The target is ribonuclease P protein component 4, a protein subunit of the enzyme that trims precursor transfer RNA. The binder is a nanobody, numbered sequentially along the chain shown rather than by an antibody scheme.

Target sequence: MKTRVSKAKPRWQQETAKERINILFSSAEREFRQRPDRSRRYMELASRIAMRYNMRLPQNLKRRFCKECYMYLVPGASCRVRLIGGSKIMTCSSCGHVTRYVIGRGDK

Starting binder sequence: EVQLVESGGGVVQPGGSLRLSCAASGSSFRVLLQAWYRQAPGKQRELVALIYGLGLTNSADSVKGRFTISRVNAKDTVYLQMNSLRPEDTALYYCYMYGSVSGRYRYYWGQGTLVTVSS

A model of the two together, with the target as the first chain:
Amino acid sequence: MKTRVSKAKPRWQQETAKERINILFSSAEREFRQRPDRSRRYMELASRIAMRYNMRLPQNLKRRFCKECYMYLVPGASCRVRLIGGSKIMTCSSCGHVTRYVIGRGDK
Amino acid sequence: EVQLVESGGGVVQPGGSLRLSCAASGSSFRVLLQAWYRQAPGKQRELVALIYGLGLTNSADSVKGRFTISRVNAKDTVYLQMNSLRPEDTALYYCYMYGSVSGRYRYYWGQGTLVTVSS
Repeated sequence: MKTRVSKAKPRWQQETAKERINILFSSAEREFRQRPDRSRRYMELASRIAMRYNMRLPQNLKRRFCKECYMYLVPGASCRVRLIGGSKIMTCSSCGHVTRYVIGRGDK
Repeated sequence: EVQLVESGGGVVQPGGSLRLSCAASGSSFRVLLQAWYRQAPGKQRELVALIYGLGLTNSADSVKGRFTISRVNAKDTVYLQMNSLRPEDTALYYCYMYGSVSGRYRYYWGQGTLVTVSS
């Protein structure tokens, strides 16, 4: 049997989850230079929190980590970025997952 | 059950070179990150250089241009080429690996290999 939460969580739970997610992203950025493996763990945790509370991460946060291996993405370090036509192509340097973004729609 | 064994440390004069090796043994694994760290007496362990699973590398500012991390295609051996060595590079150098082993993410440290740069 599949059980789904079909109704929105209470506002206070959603606000607490948002705060925890923001802290994890800040921690990931802070620790990336010395411990990119820890930054990866923070991104995995943030994703699990979002799924648990049926929250969608904003596009600017979704772009900051690899959807396959959760590596925190920093261009020139943990990912490569190419601009081809009207698209931004991001490749995770750890696992090779490729993500394509159309420039001008949700792109920052 | 992955073991990391460093080798290649030793005593060298300032300006000299050394090549450290880190061999991984045990179960097959999928590498997400490999790195060299070092710890000098009285200091905290610090990142020296890293290589991501697909081969992109980065180095600490203090060693940029002098140290190069590399890997054999099989991902079983990682190297640190150290050129233009200085007395402040004296430290115990550790190999580090983060990866997937039997479907679980794990990290491993080597025992360390000593590098001494004596003036």

The site on the target combines a helical face, including Arg33, Gln34, Asp37 and Arg40, with loops and strands around Cys69, Ala77 and Ser93 to Gly96. It offers positive charge, one prominent acid at Asp37, and small polar patches. Every structure and ranking here is a model's computation; none is a laboratory observation.

The starting binder is the first reference. A design that ranks higher replaces it; otherwise the reference stands.

### Proline at 32, isoleucine at 52

What happens when two loop residues change together, Leu32Pro in CDR1 and Tyr52Ile in CDR2?

Prediction: the design ranks far lower, and the reference stands. Binder Leu32 makes a backbone hydrogen bond to target Ser94 and packs against Ser94 and Cys95; Pro32 keeps only packing, on Cys69 and Ser94. Tyr52 rests on target Ala77, Ser78 and Ser93, whereas Ile52 sits by Phe32, Pro36 and Met71 in a shifted pose. A likely factor is that proline has no backbone N-H to offer.

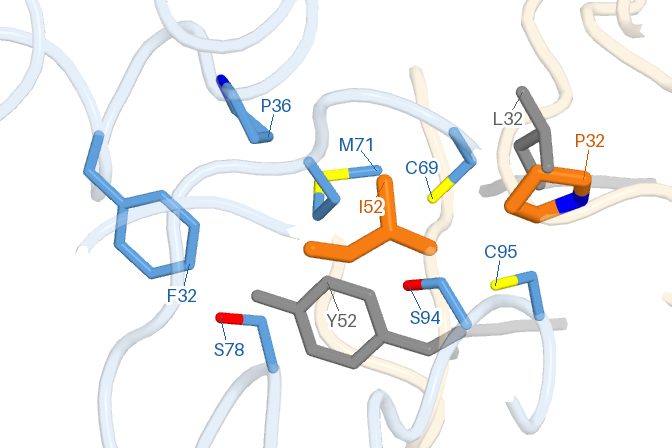
Leu32Pro and Tyr52Ile, with target residues including Phe32, Pro36, Cys69 and Ser94; old side chains are gray, new ones orange and target residues blue. Dashes in these pictures mark polar contacts in a single prediction; a bond that most other predictions lack is treated as absent in the text.

### Phenylalanine at 54, glutamate at 58

How does the interface respond to Leu54Phe and Asn58Glu, both in CDR2?

Prediction: this pair comes out far behind. In the reference, binder Leu54 shares a backbone hydrogen bond with target Ser93 and packs on Ser93 and Gly96, while Asn58 only grazes Ala77. The model finds no reliable placement for the variant, so its contacts cannot be read. Phenylalanine's extra bulk may be hard to fit at 54, but the pair leaves the cause open.

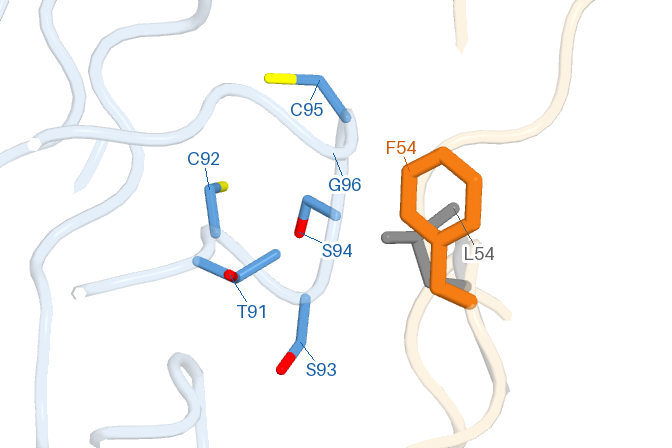
Leu54Phe laid onto the earlier design's pose, near target Ser93, Ser94 and Gly96.

### Tyrosine at 30, aspartate at 50

Two light contacts are in play: binder Arg30 in CDR1 lies near target Cys95, and Leu50 in CDR2 near target Pro36. What do Arg30Tyr and Leu50Asp do?

Prediction: far lower than the reference. The variant's position is too uncertain to show what replaces those contacts. One plausible reason is that Leu50Asp sets a charge beside nonpolar Pro36, though Arg30Tyr could contribute as well.

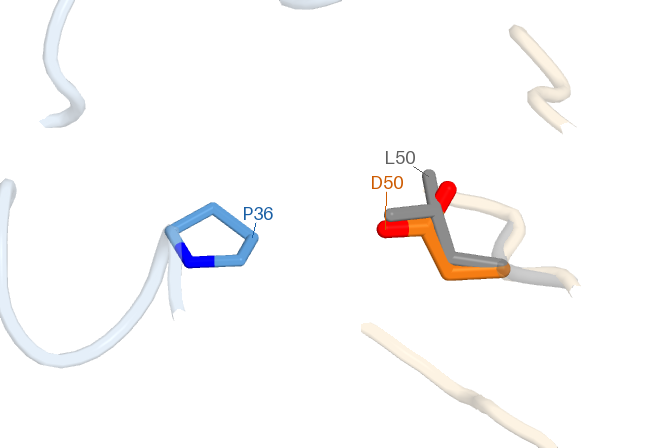
Leu50Asp laid onto the earlier design's pose, beside target Pro36.

### Threonine at 53, lysine at 98

What follows from Gly53Thr in CDR2 and Tyr98Lys in CDR3?

Prediction: the reference stays well ahead. Binder Gly53 shares a backbone hydrogen bond with target Ser93, and Tyr98 both packs on and hydrogen-bonds to Arg40. No dependable pose emerges for the variant. Lysine probably suits this spot poorly, since it brings positive charge toward positive Arg40; the share due to Thr53 is unknown.

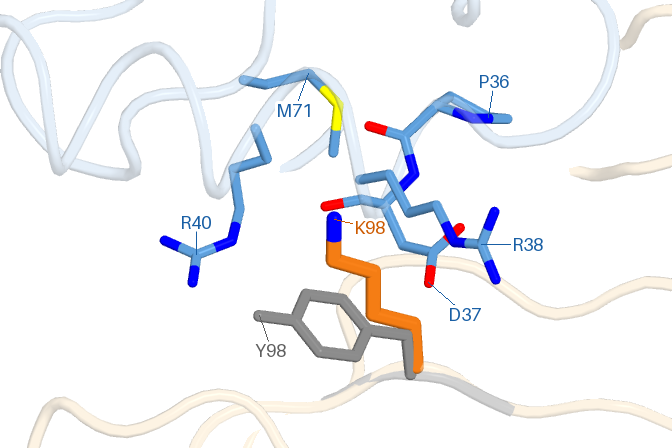
Tyr98Lys laid onto the earlier design's pose, near target Asp37, Arg38 and Arg40.

### Arginine at 33, aspartate at 52

Can the interface take a charge in each of two loops, through Leu33Arg in CDR1 and Tyr52Asp in CDR2?

Prediction: the design falls far behind. Binder Leu33 touches target Pro36 lightly, while Tyr52 packs on Ala77, Ser78 and Ser93. The modelled variant cannot be placed with confidence. Aspartate lacks the broad aromatic surface of tyrosine, which may cost packing, but the two effects are not separated.

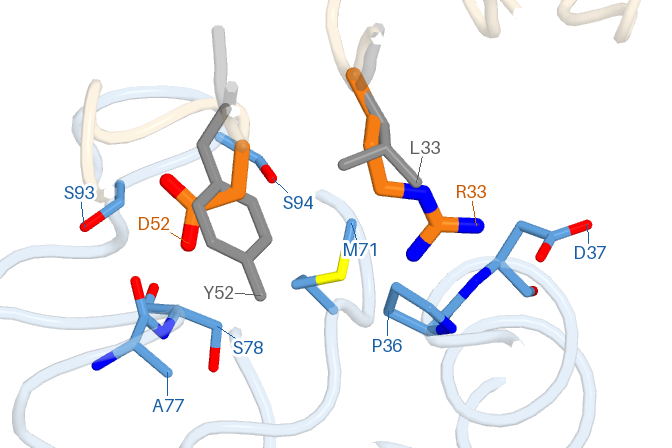
Leu33Arg and Tyr52Asp laid onto the earlier design's pose, near target Pro36, Ala77, Ser78 and Ser93.

### Proline at 31, glutamate at 96

What do Val31Pro in CDR1 and Tyr96Glu in CDR3 change?

Prediction: another design that ranks far lower. At 31, the light touch on target Ser94 survives. At 96, packing on target Asp37 gives way to Glu96, an acid close to an acid, and repulsion is a reasonable inference. Binder Tyr107 gains a hydrogen bond to Arg40 and packing on Arg41, yet Leu47 loses its backbone hydrogen bond to Gln34.

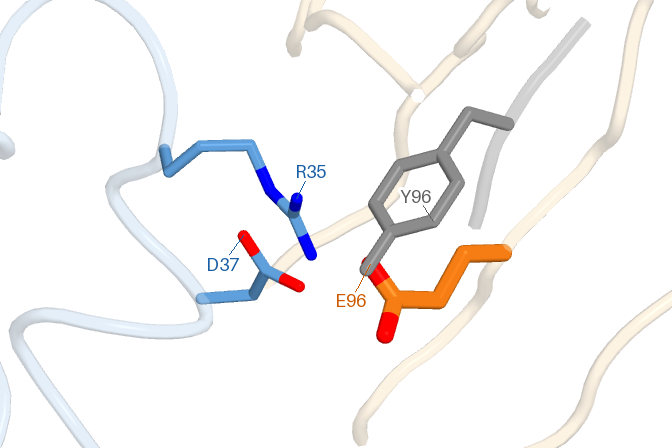
Tyr96Glu beside target Arg35 and Asp37.

### Tyrosine at 32, arginine at 52

Suppose Leu32Tyr enlarges a CDR1 side chain while Tyr52Arg puts a positive charge in CDR2. Where does the design land?

Prediction: far behind the reference. What is at stake is Leu32's hold on target Ser94 and Cys95, and Tyr52's packing on Ala77, Ser78 and Ser93. The variant's pose is not trustworthy enough to say what becomes of either. Arginine may replace the aromatic packing poorly, but Tyr32 could matter too.

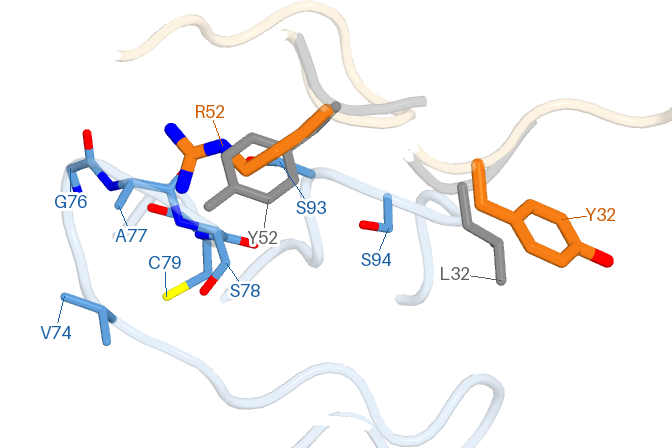
Leu32Tyr and Tyr52Arg laid onto the earlier design's pose, near target Ala77, Ser78, Ser93 and Ser94.

### Proline at 33, isoleucine at 53

What if Leu33Pro in CDR1 is joined by Gly53Ile in CDR2?

Prediction: the pair ranks far below the reference. Binder Leu33 lies lightly against target Pro36, and Gly53 pairs backbone to backbone with Ser93. The new arrangement cannot be resolved with confidence. A branched side chain at 53 may crowd a spot where glycine has none, though Pro33 remains an equal suspect.

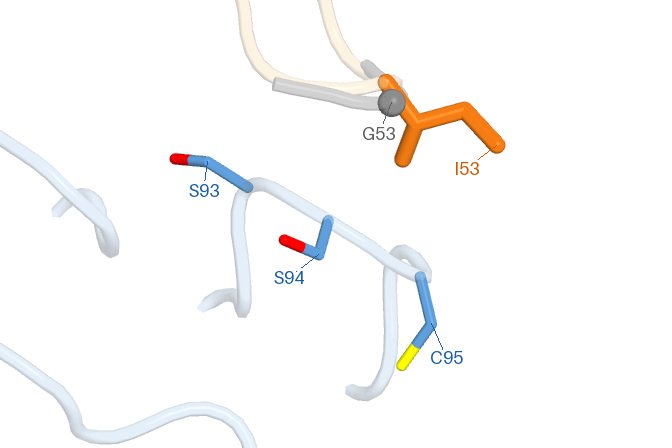
Gly53Ile laid onto the earlier design's pose, near target Ser93, Ser94 and Cys95.

### Arginine at 32, asparagine at 52

Does a polar pair work here, with Leu32Arg in CDR1 and Tyr52Asn in CDR2?

Prediction: it comes out far behind. Leu32's contacts with target Ser94 and Cys95, and Tyr52's with Ala77, Ser78 and Ser93, have no clear successors because the modelled pose is unreliable. Asparagine is smaller than tyrosine and not aromatic, so lost packing is plausible; Arg32's part is unresolved.

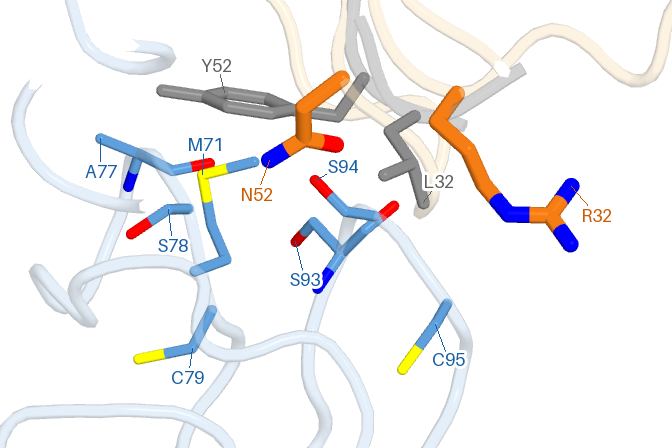
Leu32Arg and Tyr52Asn laid onto the earlier design's pose, near target Ala77, Ser78, Ser94 and Cys95.

### Isoleucine at 56, arginine at 102

How does the design fare with Leu56Ile in CDR2 and Ser102Arg in CDR3?

Prediction: it ranks higher and becomes the new reference, carrying Ile56 and Arg102 forward. Binder Leu56 packs on target Ala77 and Ser93; Ile56 packs on Arg80 and Ser93. Position 102 has no steady target contact before or after, while Leu32 gains packing on Cys69. The nonpolar contact at 56 is rearranged rather than lost, but the contacts do not show which substitution helps.

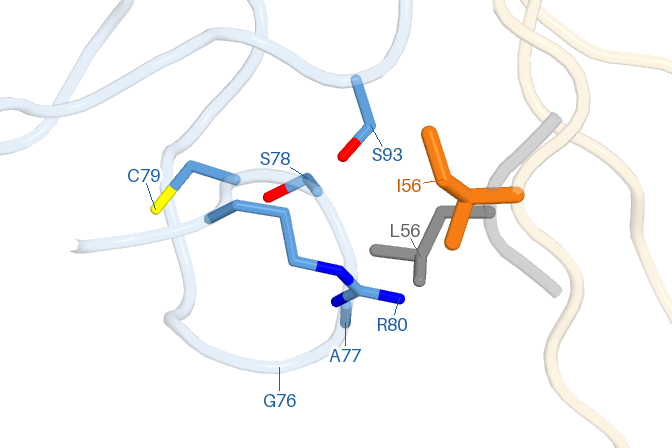
Leu56Ile near target Ala77, Arg80 and Ser93.

### Alanine at 53, phenylalanine at 98

Against this new reference, what do Gly53Ala in CDR2 and Tyr98Phe in CDR3 do?

Prediction: the design ranks lower. Ala53 packs on target Ser94, where Gly53 has only light contacts. Phe98 still packs on Arg40 but gives up Tyr98's hydrogen bond to it and its packing on Asp37. Losing the hydroxyl is a likely cost. Tyr105 gains contacts with Glu68 and Cys69, which evidently do not compensate.

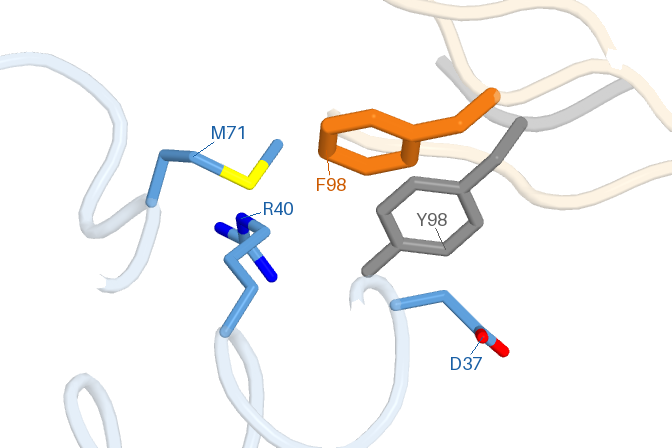
Tyr98Phe near target Asp37, Arg40 and Met71.

### Phenylalanine at 96, alanine at 105

What becomes of the CDR3 contacts under Tyr96Phe and Tyr105Ala?

Prediction: the design ranks about level with the reference, which therefore stays in place. Phe96 keeps its packing on target Asp37 but loses Tyr96's hydrogen bond to it. Ala105 barely reaches Arg40, where Tyr105 packs. Elsewhere, binder Arg30 gains a hydrogen bond to the backbone of Cys95. Gains and losses may offset one another.

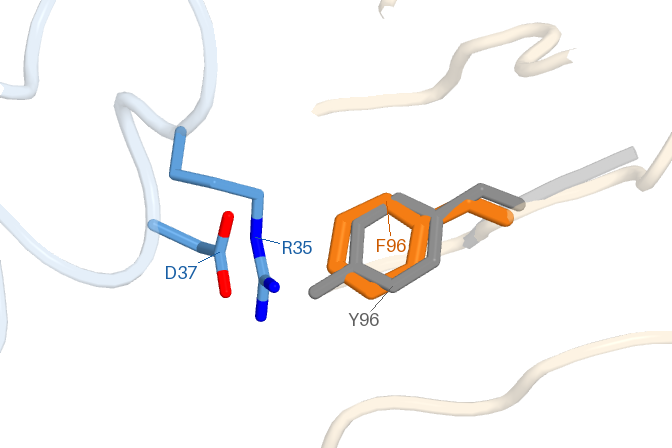
Tyr96Phe beside target Arg35 and Asp37.

### Isoleucine at 30, valine at 105

Now Arg30Ile in CDR1 meets Tyr105Val in CDR3. Where does that leave the design?

Prediction: behind the reference. Arg30's light touch on target Cys95 disappears with Ile30, while Val105 still packs on Arg40, as Tyr105 does. Ile56 also loses packing on Ser93. The smaller, non-aromatic Val105 may pack less fully, but the pair does not isolate a cause.

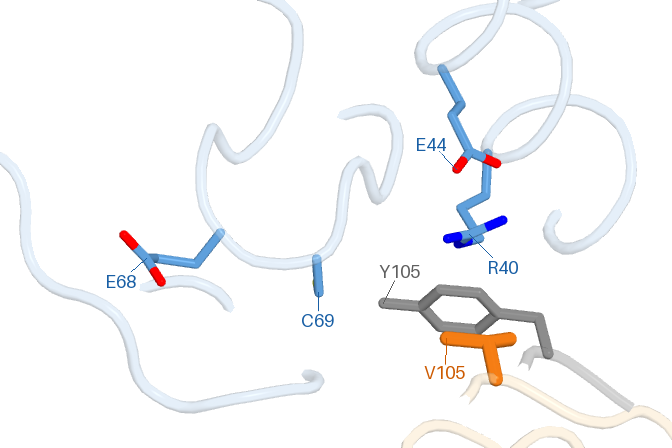
Tyr105Val near target Arg40, Glu68 and Cys69.

### Leucine at 30, histidine at 52

What happens with Arg30Leu in CDR1 and Tyr52His in CDR2?

Prediction: the design ranks far lower. Leu30 has no steady target contact, against Arg30's light touch on Cys95. His52 still packs on target Ser78 and Ser93 and adds hydrogen bonds to Ser94 and to the backbone of Ala77, but no longer packs on Ala77. These contacts do not explain so large a drop.

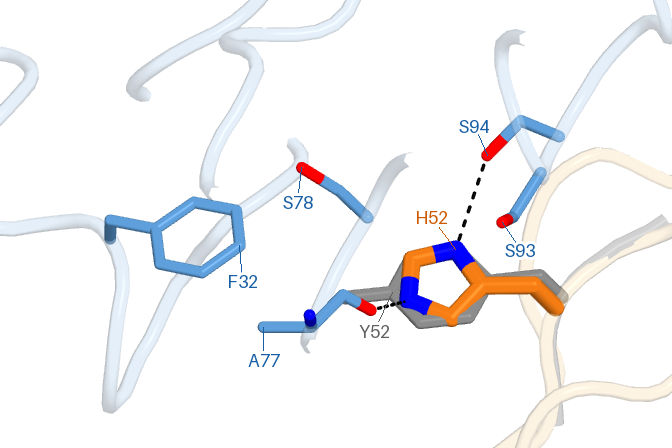
Tyr52His near target Ala77, Ser78, Ser93 and Ser94.

### Methionine at 33, aspartate at 107

What do Leu33Met in CDR1 and Tyr107Asp in CDR3 bring?

Prediction: the design comes out ahead and becomes the reference, with Met33 and Asp107 carried forward. Leu33 packs on target Pro36; Met33 packs on Met71 instead. Tyr107 has no steady contact, whereas Asp107 forms salt bridges with Arg40 and Arg41. Opposite charges offer a natural reason for the gain, although Met33 may share in it.

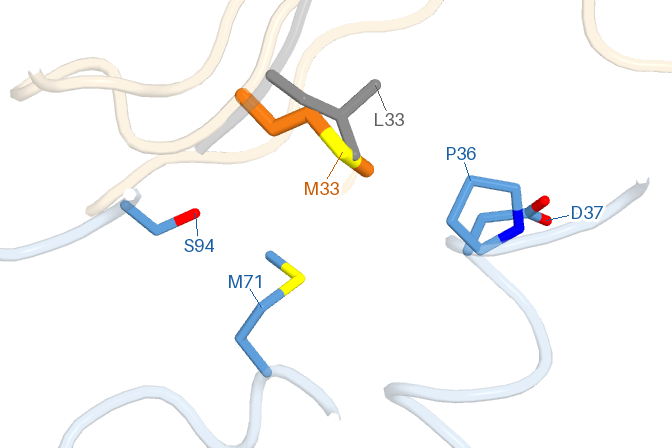
Leu33Met near target Pro36, Asp37 and Met71.

### Aspartate at 54, phenylalanine at 98

With that reference in place, what do Leu54Asp in CDR2 and Tyr98Phe in CDR3 do?

Prediction: the design ranks far lower, and the modelled binder sits elsewhere on the target. Leu54's backbone pairing with target Ser93 and packing on Gly96 are gone; Asp54 instead forms a salt bridge with Arg38 and contacts Tyr42. Tyr98 packs on Arg40 and Met71 and hydrogen-bonds to the backbone of Cys69, while Phe98 packs around Leu45 and Arg48. Asp54's charge may favor the move, but neither substitution is isolated.

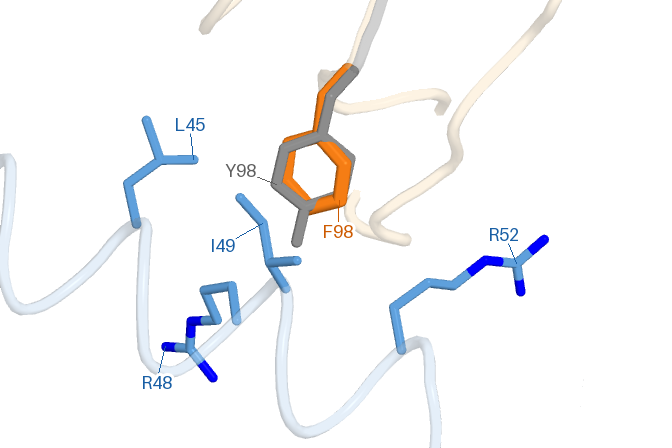
Tyr98Phe near target Leu45, Arg48, Ile49 and Arg52, with the old binder laid onto the new pose.

### What this target wants from a binder

The best design overall is the reference carrying Ile56, Arg102, Met33 and Asp107. It ranks far higher than the starting binder in the prediction.

Final binder sequence: EVQLVESGGGVVQPGGSLRLSCAASGSSFRVLMQAWYRQAPGKQRELVALIYGLGITNSADSVKGRFTISRVNAKDTVYLQMNSLRPEDTALYYCYMYGSVRGRYRDYWGQGTLVTVSS

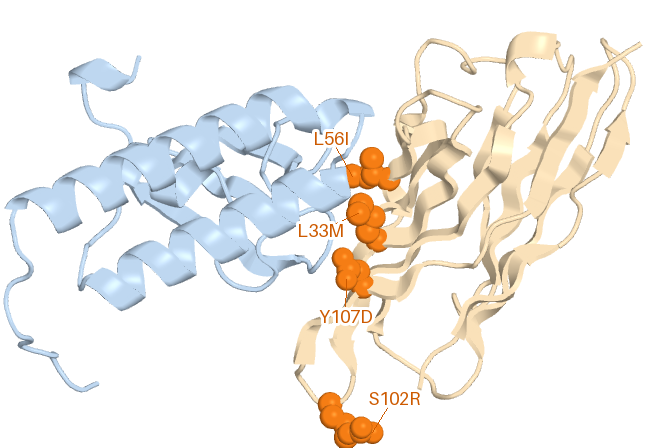
The whole final complex, with the target pale blue, the binder pale orange and the side chains that differ from the start shown as orange spheres.

The predictions favor a binder that covers both the helical face and the Ser93 to Gly96 stretch. In CDR2, they favor tyrosine at 52: isoleucine, aspartate, arginine, asparagine and histidine all rank far lower there, though always with a partner substitution. Glycine at 53 and leucine at 54 also look worth keeping, and isoleucine is acceptable at 56.

In CDR1, leucine at 32 and arginine at 30 belong to the better designs, but their replacements are never tested alone. Position 33 accepts methionine, while arginine and proline there appear only in designs that fall far behind.

In CDR3, tyrosine at 98 is favored for pairing aromatic packing with hydrogen bonding. An aromatic residue suits 96, beside target Asp37, where an acid is best avoided. Position 105 is less settled: alanine appears in a design that ranks level, valine in one that ranks lower. Aspartate at 107 matches target Arg40 and Arg41, just as the binder's unchanged Asp61 matches target Arg33. The broad lesson is to place acids by the target's arginines, keep positive charge away from them, and preserve the packing and backbone pairing around Ser93.